A minibinder on the helical face of a thioredoxin family protein

The starting design was a helical minibinder of 63 residues, which laid its second and third helices against a thioredoxin family protein from Bacillaceae. Every structure and binding effect described here was computed, and none was measured.

Target sequence: MVKEISQTDISKLQTSSKKSVVFFYTPLCGTCKLASQMLKITDEALGAESIELFECNLNLHPEMAVQWEIESVPCLLFISGGKVREKLYSFRSVDYIFEKLQVFFTVK

Starting binder: MSEYDEREEQAAAIIARAARRSGRRGRRAYRRLYRLYRRFRREGDEEVLDSFDDFLRRFLRDR

Here is the predicted structure of the unmutated complex.
């Protein structure tokens, strides 16, 4: 299940050896709503226990935009070992997002 | 409307087939996916629902 990111989660993004994915949004963003719906579909299909998938309201965490260089919302940020592996600003389709997440969490 | 039920019936069939091939945990997850489909059928953008339909056909349909 997609979880709203906590301060503890934020602190661990740079130091954790785990793969994480963060969805950046703002509450009044229409395209973010569409992206969120697509992301929820892929999360349910992948199963919650297999991935660390967070959502982050940039109105509540504006420092994250500076830290991770988030240029616009919606954005899907892929992090492994404290390093950005990919940033997606185009969500295209459920299939597209599902494949990106599946590859990211299964390829090592 | 009931005229759009064919779309929902196809989704249900695809999801049910995938659920029958899964263990108890998998079946629970597929029930949640079906509830999400029904919610987006009522409330979601047509573009998202079209994408959902395509995903179900490609990913969950078994040969």
């Amino acid at each position: 299940m997609v979880k709203e990111i906590s301060q503890t989660d934020i602190s661990k993004l740079q130091t954790s050896s785990k793969k994480s994915v963060v969805f950046f949004y703002t509450p009044l963003c229409g395209t973010c709503k569409l992206a969120s719906q697509m992301l929820k579909i892929t999360d349910e299909a992948l199963g919650a226990e297999s991935i660390e998938l967070f959502e982050c309201n940039l109105n509540l965490h504006p420092e994250m935009a500076v830290q991770w260089e988030i240029e616009s919302v919606p954005c899907l940020l892929f992090i492994s070992g404290g390093k950005v592996r990919e940033k997606l600003y185009s969500f295209r389709s459920v299939d597209y997002i599902f494949e990106k997440l599946q590859v990211f969490f299964t390829v090592k | 409307m009931s005229e759009y039920d064919e779309r929902e019936e196809q989704a249900a069939a695809i999801i049910a087939r995938a659920a029958r091939r899964s263990g108890r945990r998998g079946r629970r997850a597929y029930r949640r996916l079906y509830r999400l489909y029904r919610r987006f059928r009522r409330e979601g953008d047509e573009e998202v629902l079209d994408s959902f339909d395509d995903f179900l056909r490609r990913f969950l349909r078994d040969r």

Binder residues L33, F40, F52 and F55 gathered around target I41, with F55 also reaching target A45, V94, D95 and F98. Beside this nonpolar patch, binder S51 hydrogen-bonded to the backbone of target V94, while binder R32 and R58 formed salt bridges with target E44 and D95, respectively. From here on, residues belong to the binder unless marked as the target's. Each candidate was made from the best design so far and compared with it.

The first candidate, F52Y, was predicted to bind far worse. F52 had rested against target I41, and with tyrosine the binder could not be placed reliably. The added hydroxyl probably suited these nonpolar surroundings poorly.

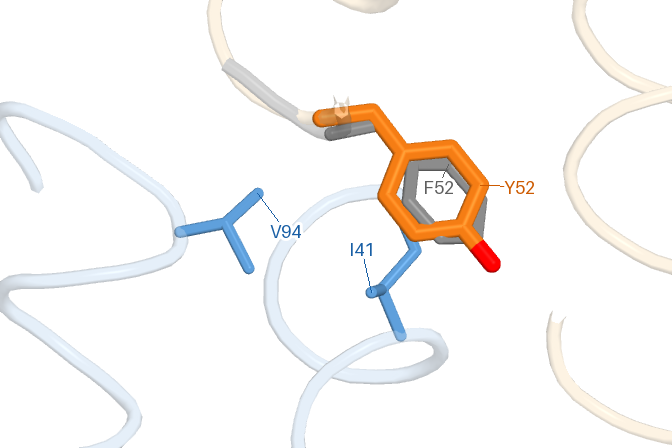
F52Y beside target I41 and V94, with the old side chain gray, the new one orange and target residues blue. Here and below, any dashes link polar atoms that lie close in one sampled model; the text follows the consensus of the predictions, so the two can differ.

E6R was favored by the calculation and carried forward. It reversed a charge on the first helix, but neither side chain made lasting contact with the target, so the contacts do not explain the gain.

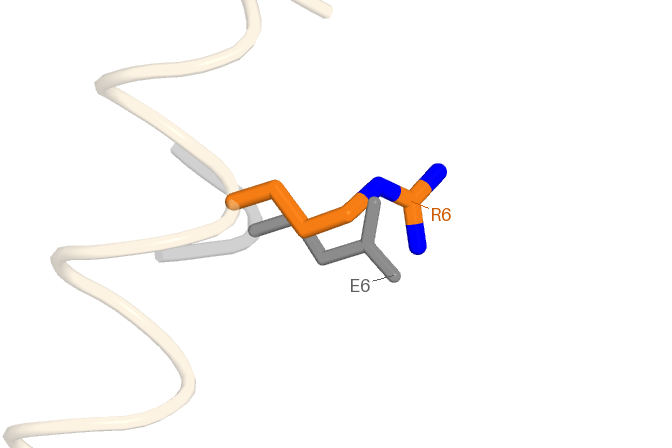
E6R, with no target residue close enough to draw.

R32K+F40W+E43D was strongly disfavored. R32 had lain against target E44 and F40 against target Q37 and I41, while E43 hydrogen-bonded to target Q37. No dependable complex emerged, perhaps because tryptophan was too bulky or aspartate too short.

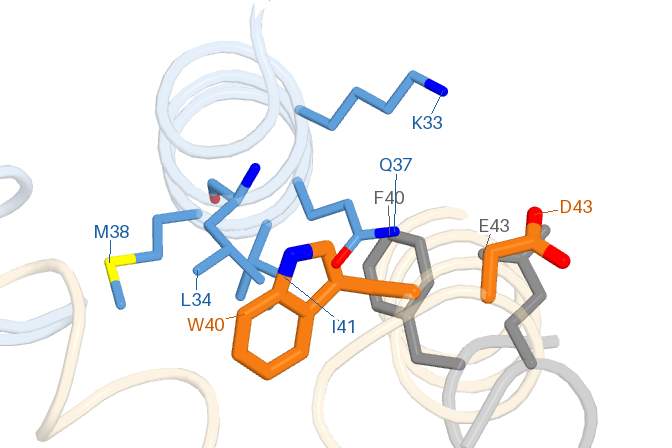
F40W and E43D on the earlier pose, near target Q37 and I41.

L36D+S51V+D54E was far inferior by the score, and its placement was uncertain. L36 had covered target K40, I41 and E44, while D54 only grazed target D95. Aspartate may have been repelled by target E44, and valine lacks serine's hydroxyl for hydrogen bonding.

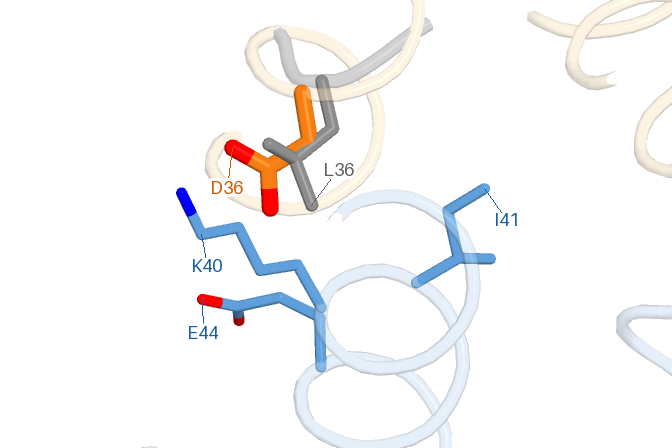
L36D on the earlier pose, near target K40, I41 and E44.

F40H+F52I+R58K was predicted to be very harmful, leaving no convincing arrangement. Both phenylalanines had touched target I41, whereas R58 now only brushed target D95. Losing two broad nonpolar rings is a plausible cause, though no mutation was isolated.

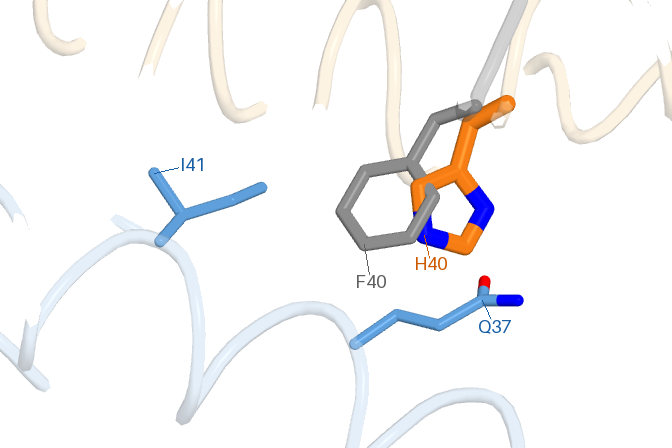
F40H on the earlier pose, near target Q37 and I41.

The calculation strongly disfavored A29H+S51K+F55W and could not settle on a complex. A29 had just reached target E44, and S51 and F55 both adjoined target V94. All three replacements were larger, which suggests crowding.

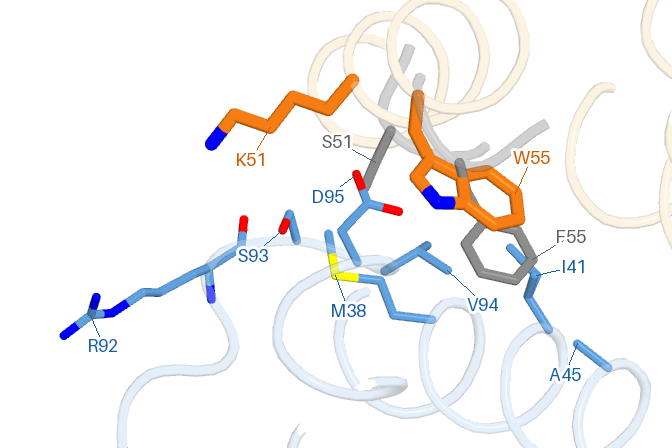
F55W and S51K on the earlier pose, near target I41, V94 and D95.

R32E+F40M+E43L was predicted to bind much worse, with no reliable placement. It put an acid where R32 had met acidic target E44, removed the ring beside target I41 and gave up the hydrogen bond to target Q37. Any of these could have contributed.

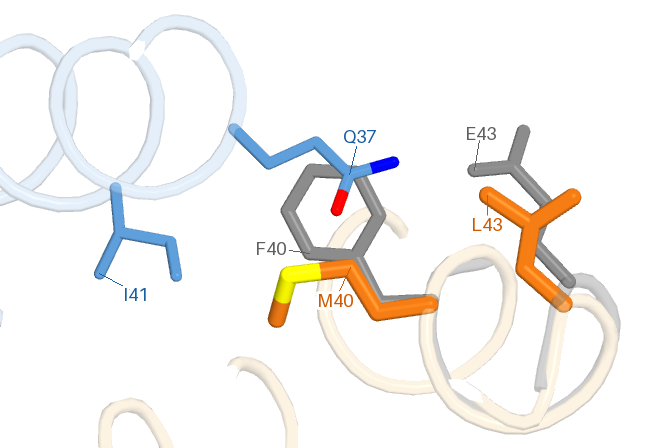
F40M and E43L on the earlier pose, near target Q37 and I41.

A29I+F40Y+V48L was superior by the score and became the best design so far. Where alanine had grazed target E44, I29 lay against target A45 and G47. Y40 kept the ring's contacts with target Q37 and I41, and L48 reached target M38 and I41 as well as valine's partners, target L34 and Q37. Elsewhere, L33 and F59 gained contact with target A45, and E47 with target L34. Fuller coverage of the nonpolar surface probably helped, but the credit belongs to the set.

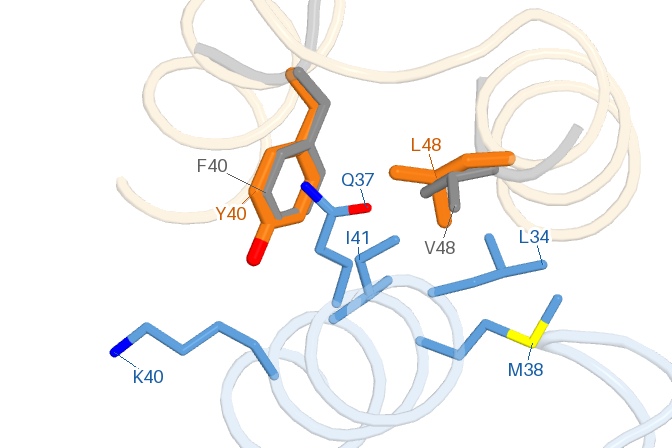
V48L and F40Y near target L34, Q37, M38 and I41.

D54L was predicted to be harmless but no help, and was not kept. Leucine, like aspartate, only skimmed target D95, so it apparently found little to bury.

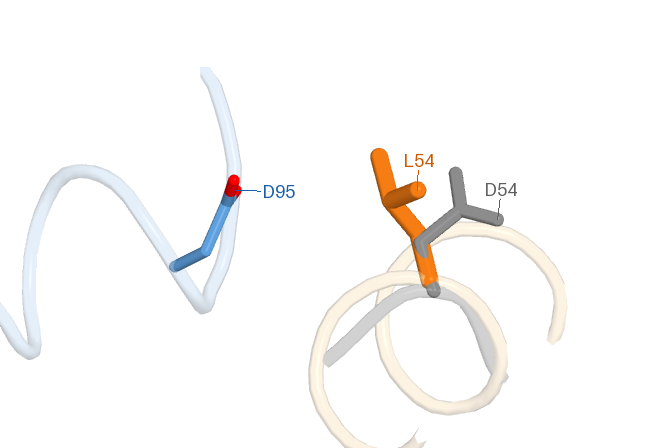
D54L beside target D95.

Y34L+D54N+L56I was predicted to bind better, and all three mutations were carried forward. Positions 34 and 56 had no lasting target contact before or after. N54 lost the faint contact with target D95, and I29 no longer met target G47. Relief of charge repulsion is conceivable, but D54L had removed the same charge without benefit, so the gain remains unexplained.

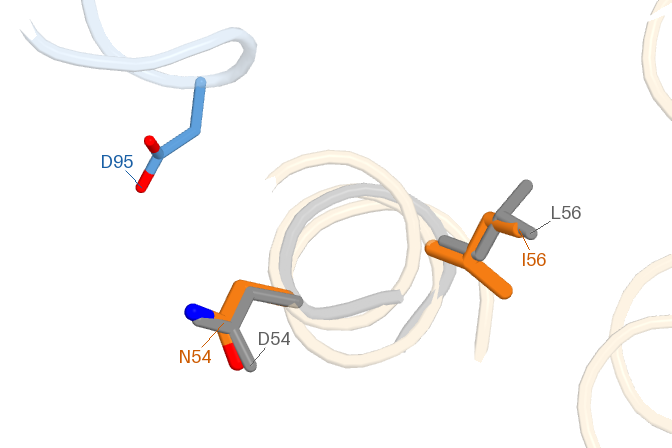
D54N and L56I, with target D95.

R39E+Y40T+L48V proved far inferior by the score. Position 39 still grazed target K40, and V48 still met target L34, Q37 and M38. T40, however, lost target Q37 and scarcely reached target I41. That lost coverage may have outweighed a new salt bridge from E43 to target K33 and a contact between D45 and target L34.

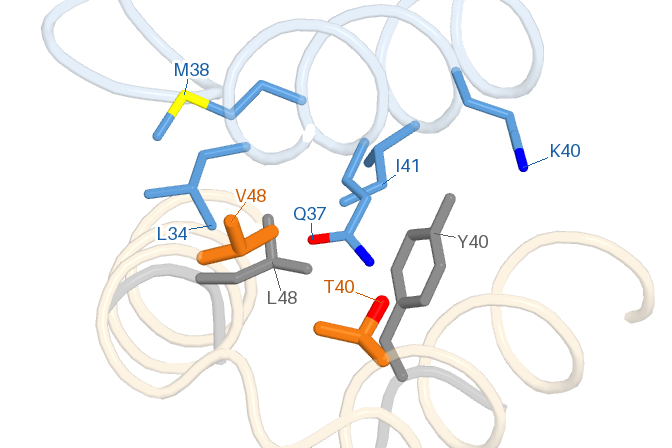
L48V and Y40T near target L34, Q37, M38 and I41.

Y40N+E47L+F52Y was heavily disfavored and gave no trustworthy complex. Y40 and F52 had both touched target I41, and E47 had met target L34. F52Y, already damaging alone in the starting design, may have been enough to cause this.

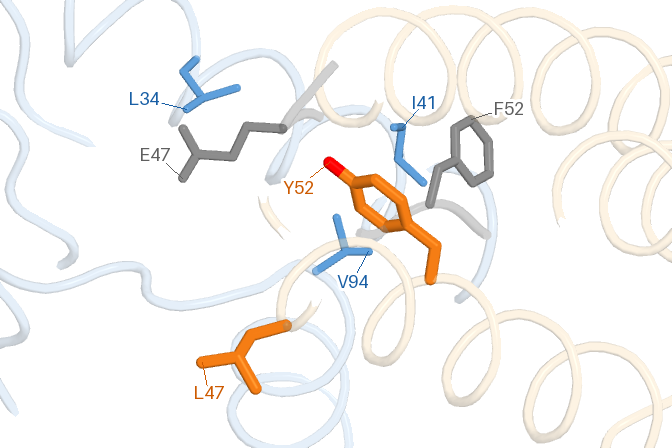
F52Y and E47L near target L34, I41 and V94.

Much worse binding was predicted for D45E+F55Y+R58E, and the binder sat differently. Y55 left phenylalanine's broad site for target L34 and M38, hydrogen-bonding to the backbone of target R92 and V94. E58 lost the salt bridge to target D95, and E45 a faint contact with target L34. The new hydroxyl and the reversed charge could both have encouraged the shift.

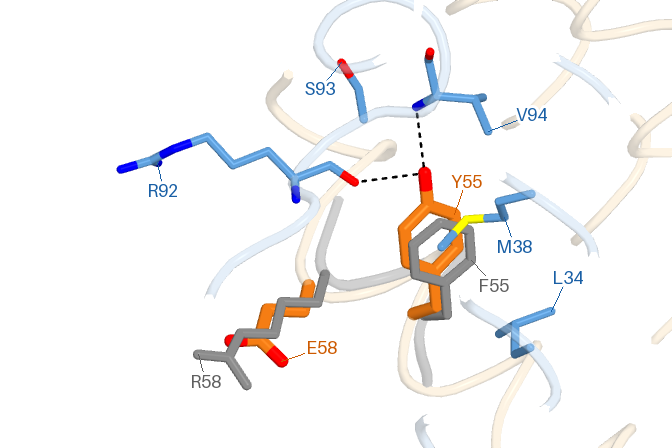
F55Y and R58E, with the old binder laid onto the new pose, near target L34, M38, R92 and V94.

L33R+G44H+S51H was predicted to be very harmful, and its position on the target was unresolved. L33 had rested on target E44 and A45, while G44, in the loop, had no steady partner. Arginine may have suited target A45 poorly, or histidine may have crowded serine's place by target V94.

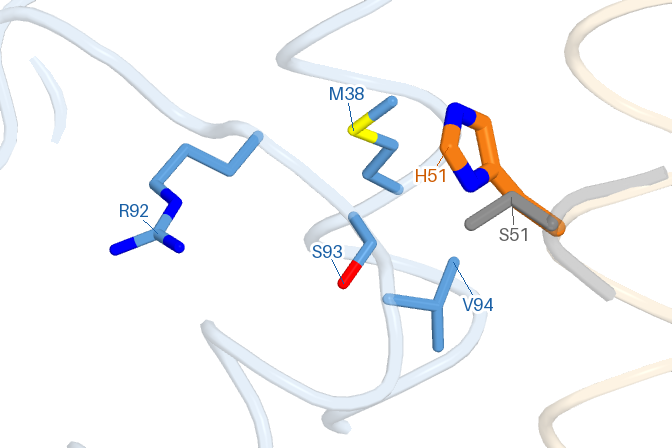
S51H near target M38, R92, S93 and V94.

D53S was inferior by the score. Neither aspartate nor serine at this third-helix position steadily touched the target, so the contacts offer no explanation.

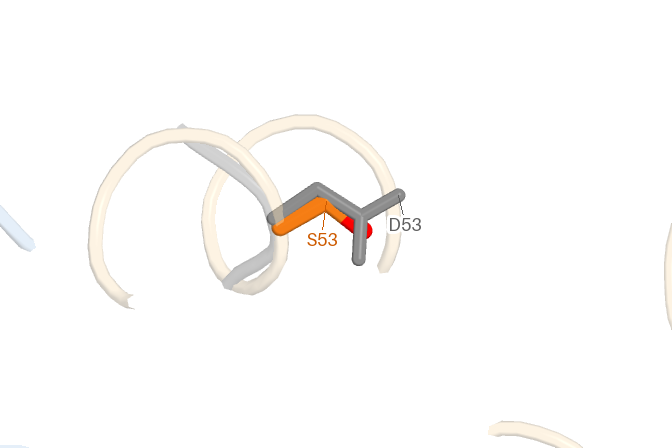
D53S, with no target residue close enough to draw.

L36Q+G44F+S51R was strongly disfavored by the calculation, which found no clear docking. Besides enlarging the loop glycine, it made the contact with target K40 and I41 more polar and put a long, charged side chain where serine had met target V94. Either interface change could have spoiled the fit.

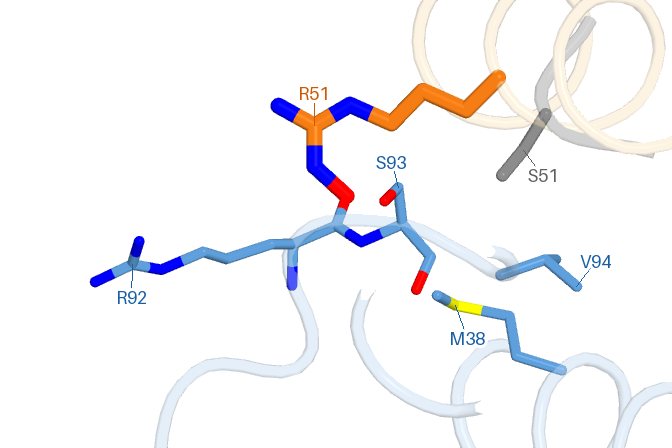
S51R near target M38, R92, S93 and V94.

I29N+L36E+S51F was predicted to bind far worse and could not be positioned with confidence. Polar groups replaced the nonpolar side chains over target A45 and I41, and a large ring replaced the serine by target V94. Each site plausibly received unsuitable chemistry.

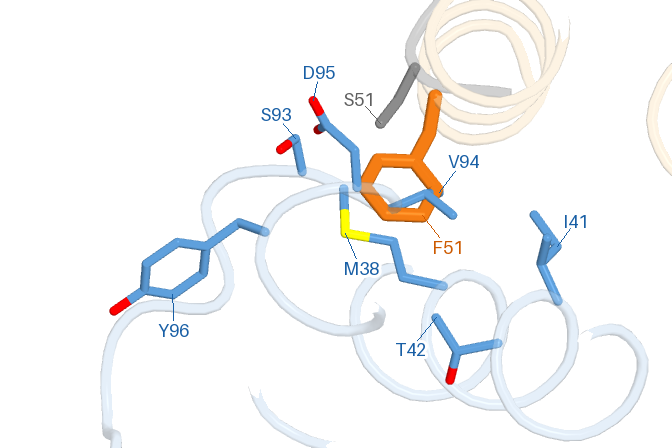
S51F on the earlier pose, near target M38, I41 and V94.

Y37F was far inferior by the score. Neither ring at this second-helix position made steady target contact, though L33 lost its contact with target E44. The hydroxyl may have supported the binder's own structure, but the contacts do not explain so large an effect.

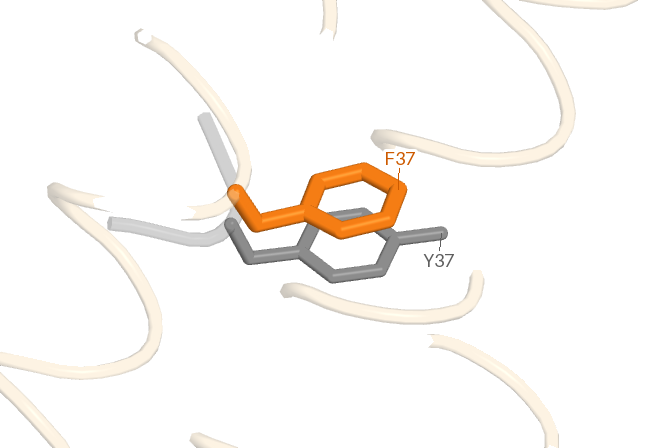
Y37F, with no target residue close enough to draw.

R32K+L48M+F52V was predicted to be very harmful, with no dependable complex. R32 had formed a salt bridge with target E44, L48 had covered target L34, Q37 and M38, and F52 had met target I41. Lysine kept the charge and methionine the nonpolar character, so the much smaller valine is a reasonable, unproven suspect.

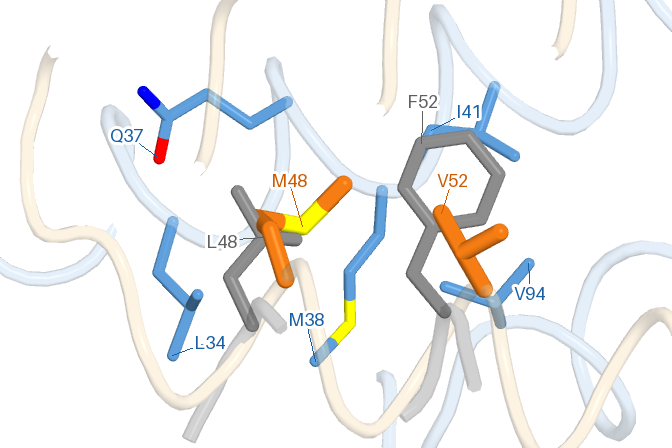
L48M and F52V on the earlier pose, near target L34, M38 and I41.

The best design overall therefore carried E6R+A29I+Y34L+F40Y+V48L+D54N+L56I. It was predicted to bind far better than the start, through a confidently modelled interface.

Final binder: MSEYDRREEQAAAIIARAARRSGRRGRRIYRRLLRLYRRYRREGDEELLDSFDNFIRRFLRDR

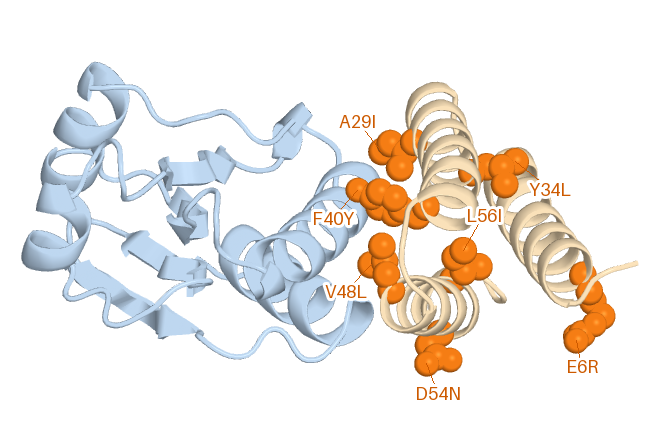
The final complex, with the target pale blue, the binder pale orange and side chains that differ from the start as orange spheres.

Against this target, the predictions favored broad nonpolar coverage around target I41: phenylalanine at binder positions 52 and 55, tyrosine or phenylalanine at 40, and leucine at 36. In the best design, I29 and L33 extended that cover to target A45, L48 to target L34 and M38, and F59 to target F98. A small serine at 51 hydrogen-bonded to the backbone of target V94, and R25, R32 and R58 paired with target E49, E44 and D95, respectively.

The predictions disfavored tyrosine at 52, and the loss of Y37 or D53 even though neither steadily touched the target. They also disfavored candidates with larger residues at 51, polar residues at 36, or replacements for F55, although those lessons rest on mutations made in combination.